Substitutions in an antibody Fv against a clostridial DUF4879 protein

The target is a DUF4879 domain-containing protein from Clostridia: MTVGSVSFAAPAAPLTDVMVYAVGSEQYGQYEYLDYDQIRTVEDHGGDPFYIVTADYGYSRQSSRIAKLNGIKLDYIGTEDIDTNGDSIVDVFLHYWDASGQTGGEFTYQATSENAPWNTYSDSIIIR

The starting Fv, numbered sequentially along each chain, is: VH: EVQLEQSGAELMKPGASVKISCKATGYSSKLDPLEWIKQRPGHSLEWIGEIHAVLDLTYYNEKVKGKVTFTADASSNTAYMQLSSLTSEDSAVYYCARVFLGLQYWGQGTTLTVSS VL: DIELTQSPATLSVTPGDSVSLSCRASQSVEKMLHWYQQKSHESPRLLIKYASKSTSGIPSRFSGSGSGTDFTLSINSVETEDFGVYFCQQGKSGQKTFGGGTKLDIK

Backbone model:
């Protein structure tokens, strides 16, 4: 850190999309990674543990992140920061959601950009 | 039941390269993700990286970039870690592991000794 | 890289004692922190995931707490098979790191 100057941080990149990235559970025994346009999991999921991972492309407002399984809000576990191209700038955020003890169903996720233009993005998947 | 079997101990000279294998046996399962961990004697565990063979993705600890290469052979359920330009700092036990949400499989470790 | 500092470096106890092991992160890792045990001449094993969640097959005397930068592994009534080294690991960054470890020794 340099002494004697103040720099403003670069503005955080706005959120440009979200997706359901992966589903992992005791029943399957590992994570199933999902394609961008996938509408259903290939594998059956459920049990304890049972985690669902969503990806934000850009910065979302924490209070705007809503993950639901069968219409019931899931608890947030934490976020993994991903630098997809190795330039030391985090550009994807993986949010982990706890569905443990449940079985499959309709999962929905939405989030709103932290910065202008404040768009809301959503994605969903049927978990078998 | 899945088992991870690593190749045997290696004694190498500085400047050489070595390839350590990790073979999954037992019931049919993917090697994804498979992690590699280094432990020098009397030191902590060091995460080297992971390979997602089905997704064709590798992640390396930036401290080992250029020294370590991960590959996998899906037909034999075997993952490999190659270390190049060996120095005495590479002397360690190397583990492969698949750790997922409380289901965990560890290789027995491969001891690498680099001496002049 | 996110640095993890474990304390104490060594903890000497008598079986039956209850102990707490500390892990402190250089920046917030939220709940993306995991605890491993390694006994002498064995591979490591995962004890606690995501700060506080139990792992199948791990005795209930092991528990974890914390969020952000300060984390604790608790062992209620230490047993003789618990002696060994305990490591924390963060999964917040794609550059995963381990702490330096705490050695649990018999007094």
């Amino acid at each position: 850190m340099t002494v004697g100057s103040v720099s403003f941080a670069a503005p955080a990149a706005p959120l440009t999309d979200v997706m359901v990235y992966a589903v992992g559970s005791e029943q399957y025994g590992q994570y199933e990674y999902l394609d961008y346009d996938q509408i259903r999991t290939v594998e059956d999921h459920g049990g304890d543990p049972f985690y669902i991972v969503t990806a934000d492309y850009g910065y979302s407002r924490q209070s705007s992140r809503i993950a639901k399984l069968n219409g019931i809000k899931l608890d947030y576990i934490g976020t993994e920061d991903i630098d997809t191209n190795g330039d030391s700038i985090v550009d994807v955020f993986l949010h982990y959601w706890d569905a443990s003890g449940q079985t499959g169903g309709e999962f929905t996720y939405q989030a709103t950009s932290e910065n202008a233009p404040w768009n809301t993005y959503s994605d969903s998947i049927i978990i078998r | 039941e899945v088992q991870l079997e690593q190749s045997g101990a290696e004694l190498m000279k500085p400047g050489a390269s070595v390839k350590i294998s990790c073979k999954a046996t037992g019931y049919s399962s993917k090697l994804d993700p498979l992690e590699w961990i280094k432990q020098r004697p009397g030191h902590s565990l060091e995460w080297i990286g992971e390979i997602h063979a089905v997704l064709d993705l590798t992640y390396y600890n930036e401290k080992v970039k250029g020294k370590v290469t991960f590959t996998a052979d899906a037909s034999s359920n075997t993952a490999y870690m190659q270390l190049s330009s060996l120095t005495s700092e590479d002397s360690a036990v190397y583990y492969c592991a698949r750790v997922f949400l409380g289901l965990q499989y560890w290789g027995q470790g491969t001891t690498l000794t680099v001496s002049s | 890289d996110i640095e993890l500092t474990q304390s104490p470096a060594t903890l000497s106890v008598t079986p039956g004692d209850s102990v707490s092991l500390s892990c402190r992160a250089s920046q917030s890792v939220e709940k993306m922190l995991h605890w491993y045990q390694q006994k002498s001449h064995e591979s490591p094993r995962l004890l606690i995931k995501y700060a506080s969640k139990s792992t199948s097959g791990i005795p209930s005397r092991f528990s974890g707490s914390g969020s952000g930068t300060d984390f604790t592994l608790s062992i209620n009534s230490v047993e003789t098979e618990d002696f060994g080294v305990y490591f924390c690991q963060q999964g917040k960054s794609g550059q995963k790191t381990f702490g330096g470890g705490t050695k649990l020794d018999i007094k």

All structures and outcomes here are computed predictions, with nothing measured in the laboratory.

The first mutant, heavy L101F in CDR-H3, is a better predicted binder than the starting design. Like leucine, phenylalanine lies against target G24, Y31, P49 and Y51, but its broad ring probably fills this aromatic patch more fully. The mutant becomes the parent sequence.

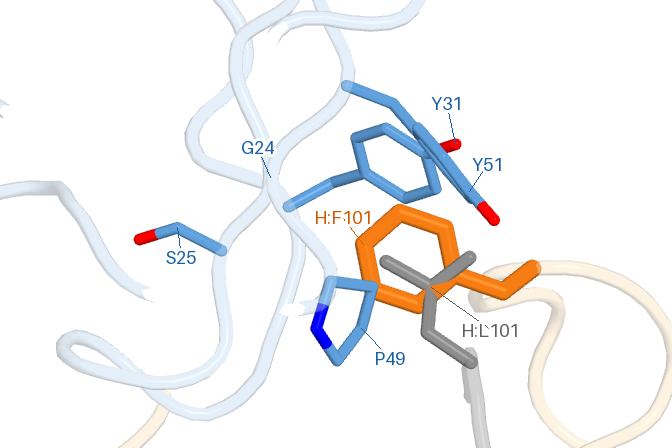
Heavy L101F beside target G24, Y31, P49 and Y51, with the old side chain gray, the new one orange and the target blue. Dashes in these pictures mark polar contacts in a single prediction; a bond that most other predictions lack is treated as absent in the text.

Heavy S28Y/L55M with light E30G comes out far behind in the prediction. Heavy position 28 loses its hydrogen bond to target Q30, while heavy M55 still touches target Y21. In CDR-L1, glycine gives up the glutamate's hydrogen bonds to target Y76 and the T79 backbone. Either loss could contribute.

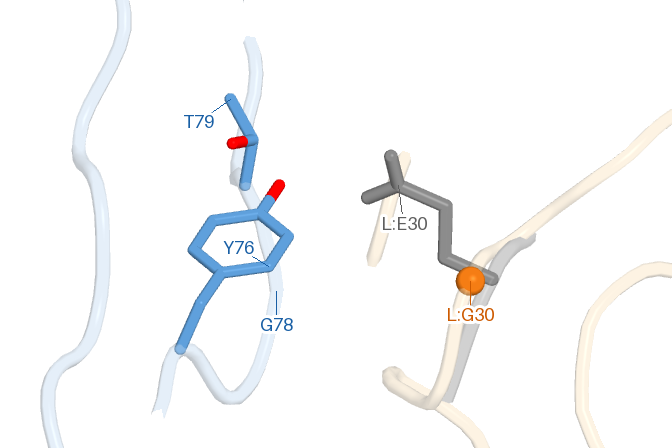
Light E30G with target Y76, G78 and T79.

Heavy S28D/F100E is superior by the score and is carried forward. Heavy D28 makes no stable contact. Heavy E100 covers less of the target than phenylalanine did, but adds a hydrogen bond to the target Y31 backbone. The Fv shifts, and heavy F101 now also reaches target S25, G29 and Q30, so the gain may lie in the rearrangement.

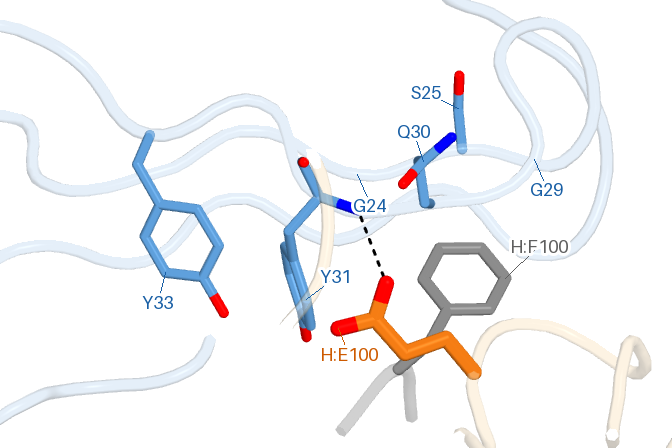
Heavy F100E with target G24, G29, Q30 and Y31.

Heavy E100Y with light T55A/K92R is a much poorer predicted binder. Heavy Y100 touches only target Y31, losing the backbone hydrogen bond and the contact with target Q30. Light position 55 stays clear of the target, and light R92 adds a salt bridge to target D81. The contacts point tentatively to the heavy-chain loss.

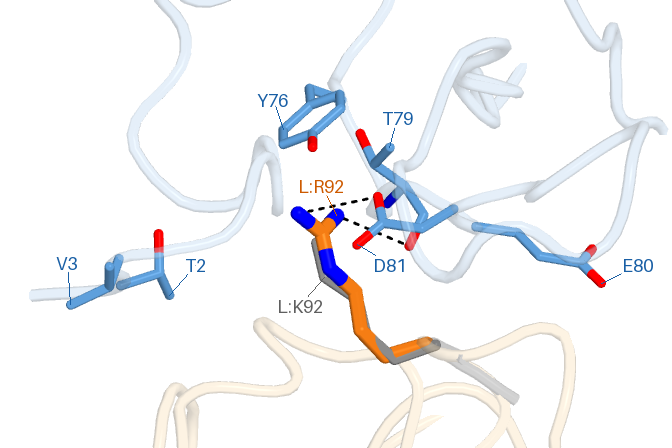
Light K92R with target T79, E80 and D81.

Heavy L31R/F101Y with light K92T is inferior by the score. Heavy R31 gains a hydrogen bond to the target Y33 backbone, but the Fv moves and heavy Y101 keeps only target Y31 and Y51, perhaps because its hydroxyl fits the patch poorly. The short light T92 also loses lysine's hydrogen bond to the target T79 backbone.

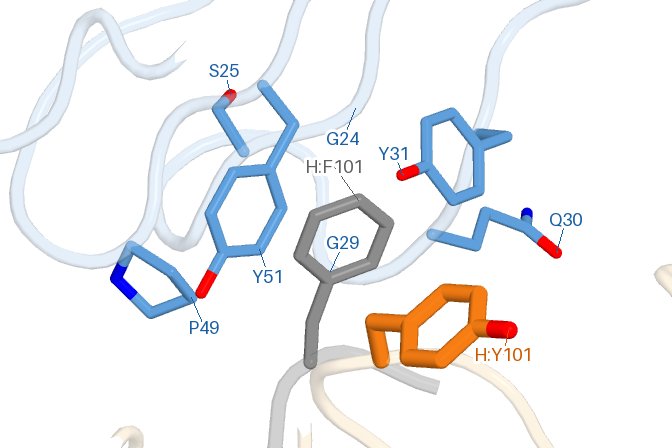
Heavy F101Y with target G24, Y31, P49 and Y51.

With heavy E100D/F101R and light G94D, the design falls far behind in the prediction. The Fv shifts, and heavy D100 has no lasting contact. Heavy R101 pairs with target E80 but retains only Y31 of the ring's former neighbors, while light D94 meets target I82 and the D83 backbone. The new polar contacts apparently cannot replace the lost packing.

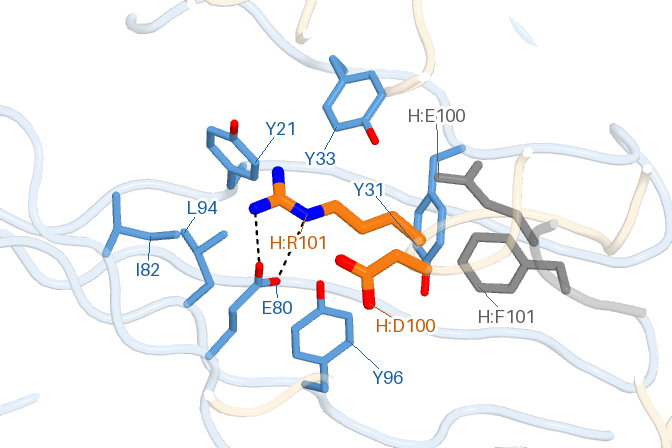
Heavy F101R/E100D near target Y31 and E80, with the old binder laid onto the new pose.

Heavy E100M with light E30T gives a poorer predicted binder. Methionine touches target Q30 but cannot reproduce glutamate's hydrogen bond to the target Y31 backbone. Threonine keeps the bond to the target T79 backbone, yet seems too short to reach target Y76.

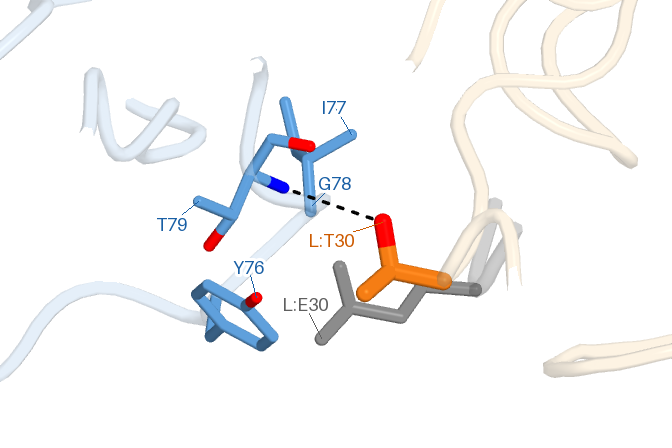
Light E30T with target Y76, G78 and T79.

Light Y50W, in CDR-L2, is far inferior by the score. Tryptophan still rests on target Y51, I77 and Y96, but tyrosine's hydrogen bond to target Y31 is gone, and light E30 and K31 lose packing nearby. Since this substitution stands alone, it suggests that the site is sensitive to side-chain shape.

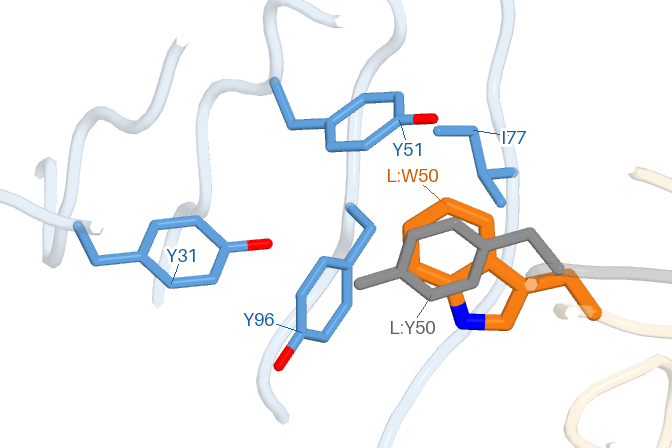
Light Y50W with target Y31, Y51, I77 and Y96.

Heavy F101W with light G91K/S93N comes out far behind in the prediction. Tryptophan keeps most of phenylalanine's contacts, and light positions 91 and 93 only graze target E80 and D81, as before. However, the Fv shifts and light G94 loses its backbone hydrogen bond to target D81. Added bulk in either chain may be responsible.

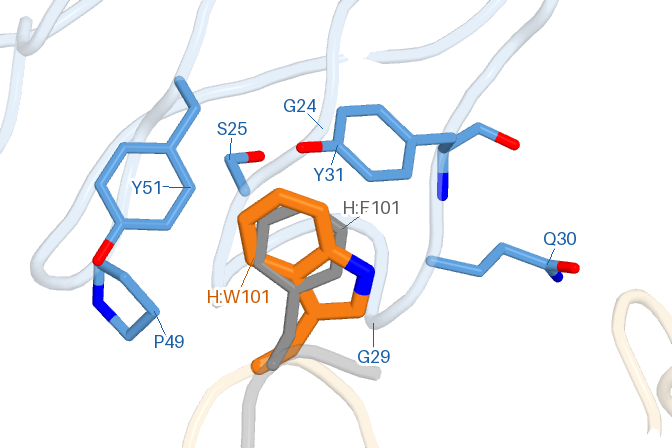
Heavy F101W with target G24, Y31, P49 and Y51.

Light Y50L/K92Y/S93M is a much poorer predicted binder. The substitutions remove both the tyrosine lying on target Y51 and I77 and the lysine bonded to the target T79 backbone. No reliable complex is predicted, so the new contacts cannot be read.

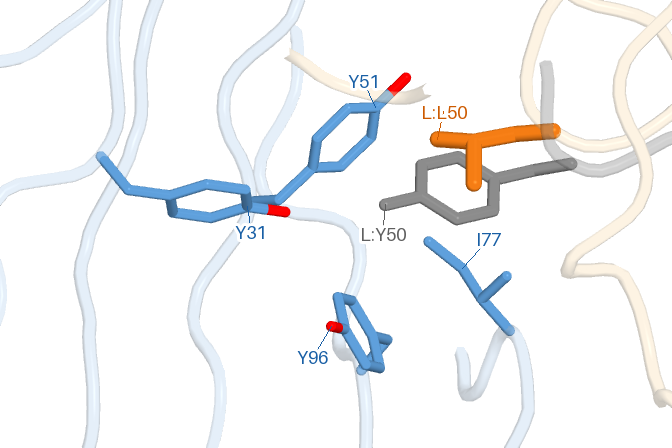
Light Y50L with target Y31, Y51, I77 and Y96, the mutant laid onto the parent's pose.

Heavy S29L/V99D/E100Y comes out ahead in the prediction and becomes the parent sequence. Heavy L29, like the serine before it, stays off the target, and heavy D99 just brushes target Y31. Heavy Y100 now spreads over target G24, G29, Q30 and Y31 and hydrogen bonds to the S25 and Q30 backbones, while CDR-H1 gains contacts with target Q30. The same tyrosine touched only Y31 in the fourth mutant, so the accompanying substitutions may help to seat it.

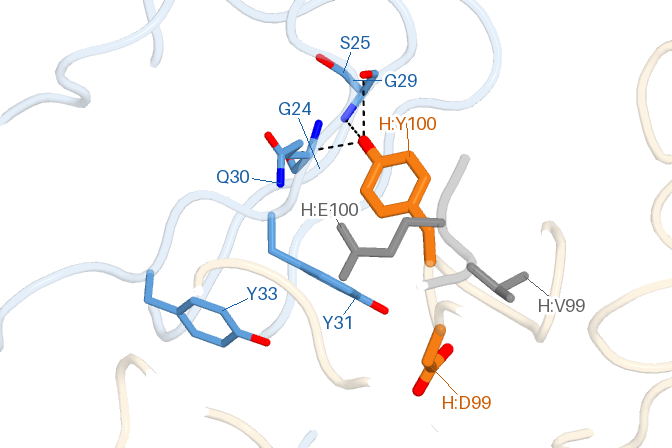
Heavy E100Y/V99D with target G24, S25, G29, Q30 and Y31.

Heavy L34V with light K92R/G94K is a better predicted binder and is also carried forward. Heavy position 34 remains away from the interface. In CDR-L3, R92 preserves lysine's bonds to target T79 and D81 and adds packing against T79. Light K94, where glycine merely grazed target D81, forms a backbone hydrogen bond with it, a salt bridge to E80 and a contact with I82. Positive charge plausibly suits this acidic strand, although light K92R also appeared in the unsuccessful fourth mutant.

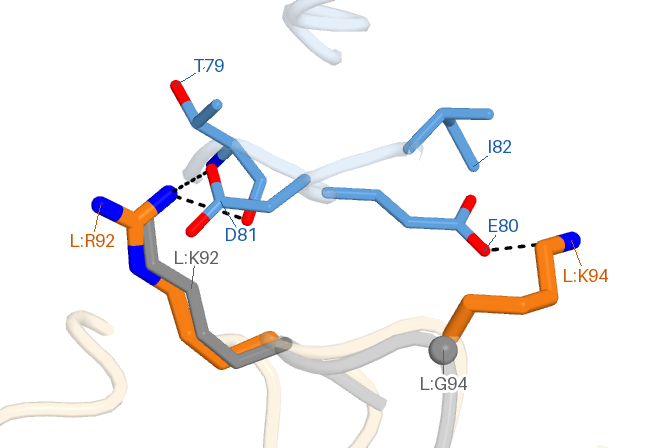
Light K92R/G94K with target T79, E80, D81 and I82.

By the score, heavy D99E with light Y50P/R92K is far inferior. Heavy E99 loses the faint contact with target Y31. Light P50 makes a backbone hydrogen bond to target Y51 but lacks tyrosine's packing on Y51 and I77, and light K92 keeps target D81 while releasing T79. Lysine served in earlier parents, which makes the missing ring the likelier cause.

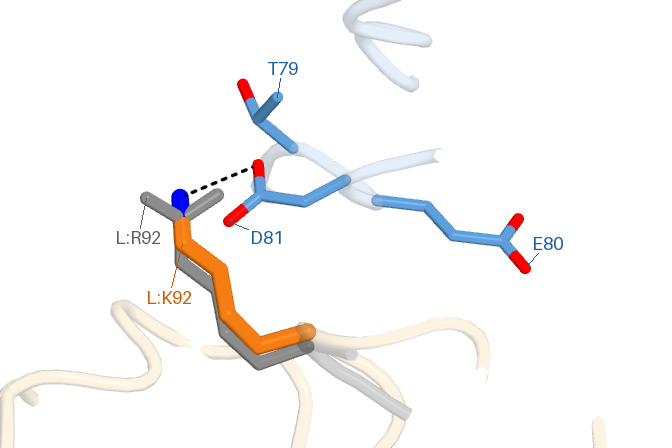
Light R92K with target T79, E80 and D81.

Heavy Y27H/D28H with light M32Y falls far behind in the prediction, and no dependable binding geometry emerges. In the parent, both heavy residues contact target Q30, and light M32 lies against target G78, T79 and Y96. A rigid ring may not fit where the flexible methionine does, but the three effects cannot be separated.

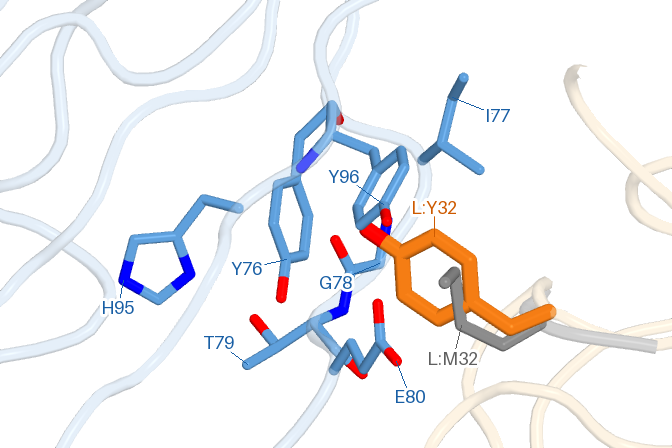
Light M32Y with target G78, T79 and Y96, the mutant laid onto the parent's pose.

Light R92L is a much poorer predicted binder. Leucine keeps the backbone hydrogen bond to target D81, but loses the salt bridge and both contacts with target T79. Light K94 also loses its backbone bond to target D81. This single substitution suggests that a long, basic side chain helps hold CDR-L3 against the strand.

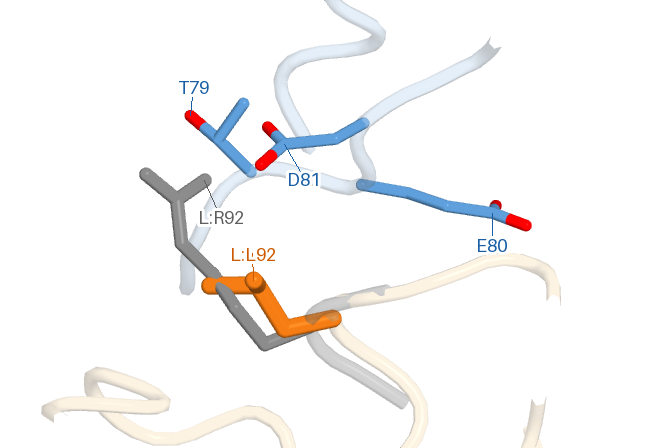
Light R92L with target T79, E80 and D81.

Heavy D28P with light Y50L is far inferior by the score. Proline, which has no amide hydrogen, loses the backbone hydrogen bond to target Q30, and heavy L31 and D32 lose contact with that residue too. Light L50 still touches target Y51 and I77, so the visible loss is in CDR-H1, though leucine may also fit less well than tyrosine.

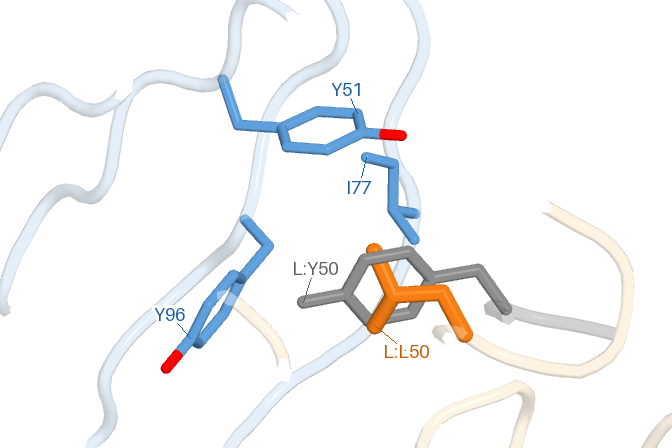
Light Y50L with target Y51, I77 and Y96.

The best design is the twelfth mutant, a far better predicted binder than the starting Fv. It carries heavy S28D/S29L/L34V/V99D/F100Y/L101F and light K92R/G94K: VH: EVQLEQSGAELMKPGASVKISCKATGYDLKLDPVEWIKQRPGHSLEWIGEIHAVLDLTYYNEKVKGKVTFTADASSNTAYMQLSSLTSEDSAVYYCARDYFGLQYWGQGTTLTVSS VL: DIELTQSPATLSVTPGDSVSLSCRASQSVEKMLHWYQQKSHESPRLLIKYASKSTSGIPSRFSGSGSGTDFTLSINSVETEDFGVYFCQQGRSKQKTFGGGTKLDIK

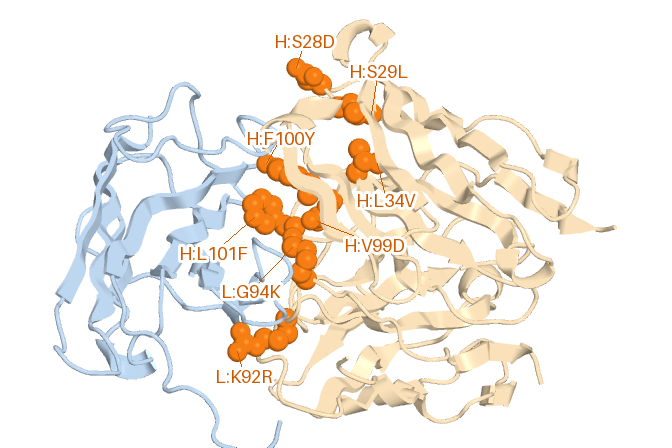
The final complex, with the target pale blue, the binder pale orange and the side chains that differ from the start as orange spheres.

Against target G24, Y31 and Y51, the predictions favor phenylalanine at heavy 101. Beside it, they favor a residue at heavy 100 that both packs and hydrogen bonds to the target backbone, ultimately tyrosine in company with heavy L29 and D99, while CDR-H1 gathers around target Q30. In the light chain, they favor glutamate at 30 for target Y76 and T79, methionine at 32 for target G78, T79 and Y96, and tyrosine at 50 for target Y51 and I77. Long, basic side chains at light 92 and 94 complement target E80 and D81.

The clearest substitutions to avoid are tryptophan at light 50 and leucine at light 92, each unfavorable on its own. With less certainty, because they come in combinations, the predictions also disfavor shortening light E30, replacing heavy F101 with a larger or more polar residue, and placing proline at heavy 28 or light 50.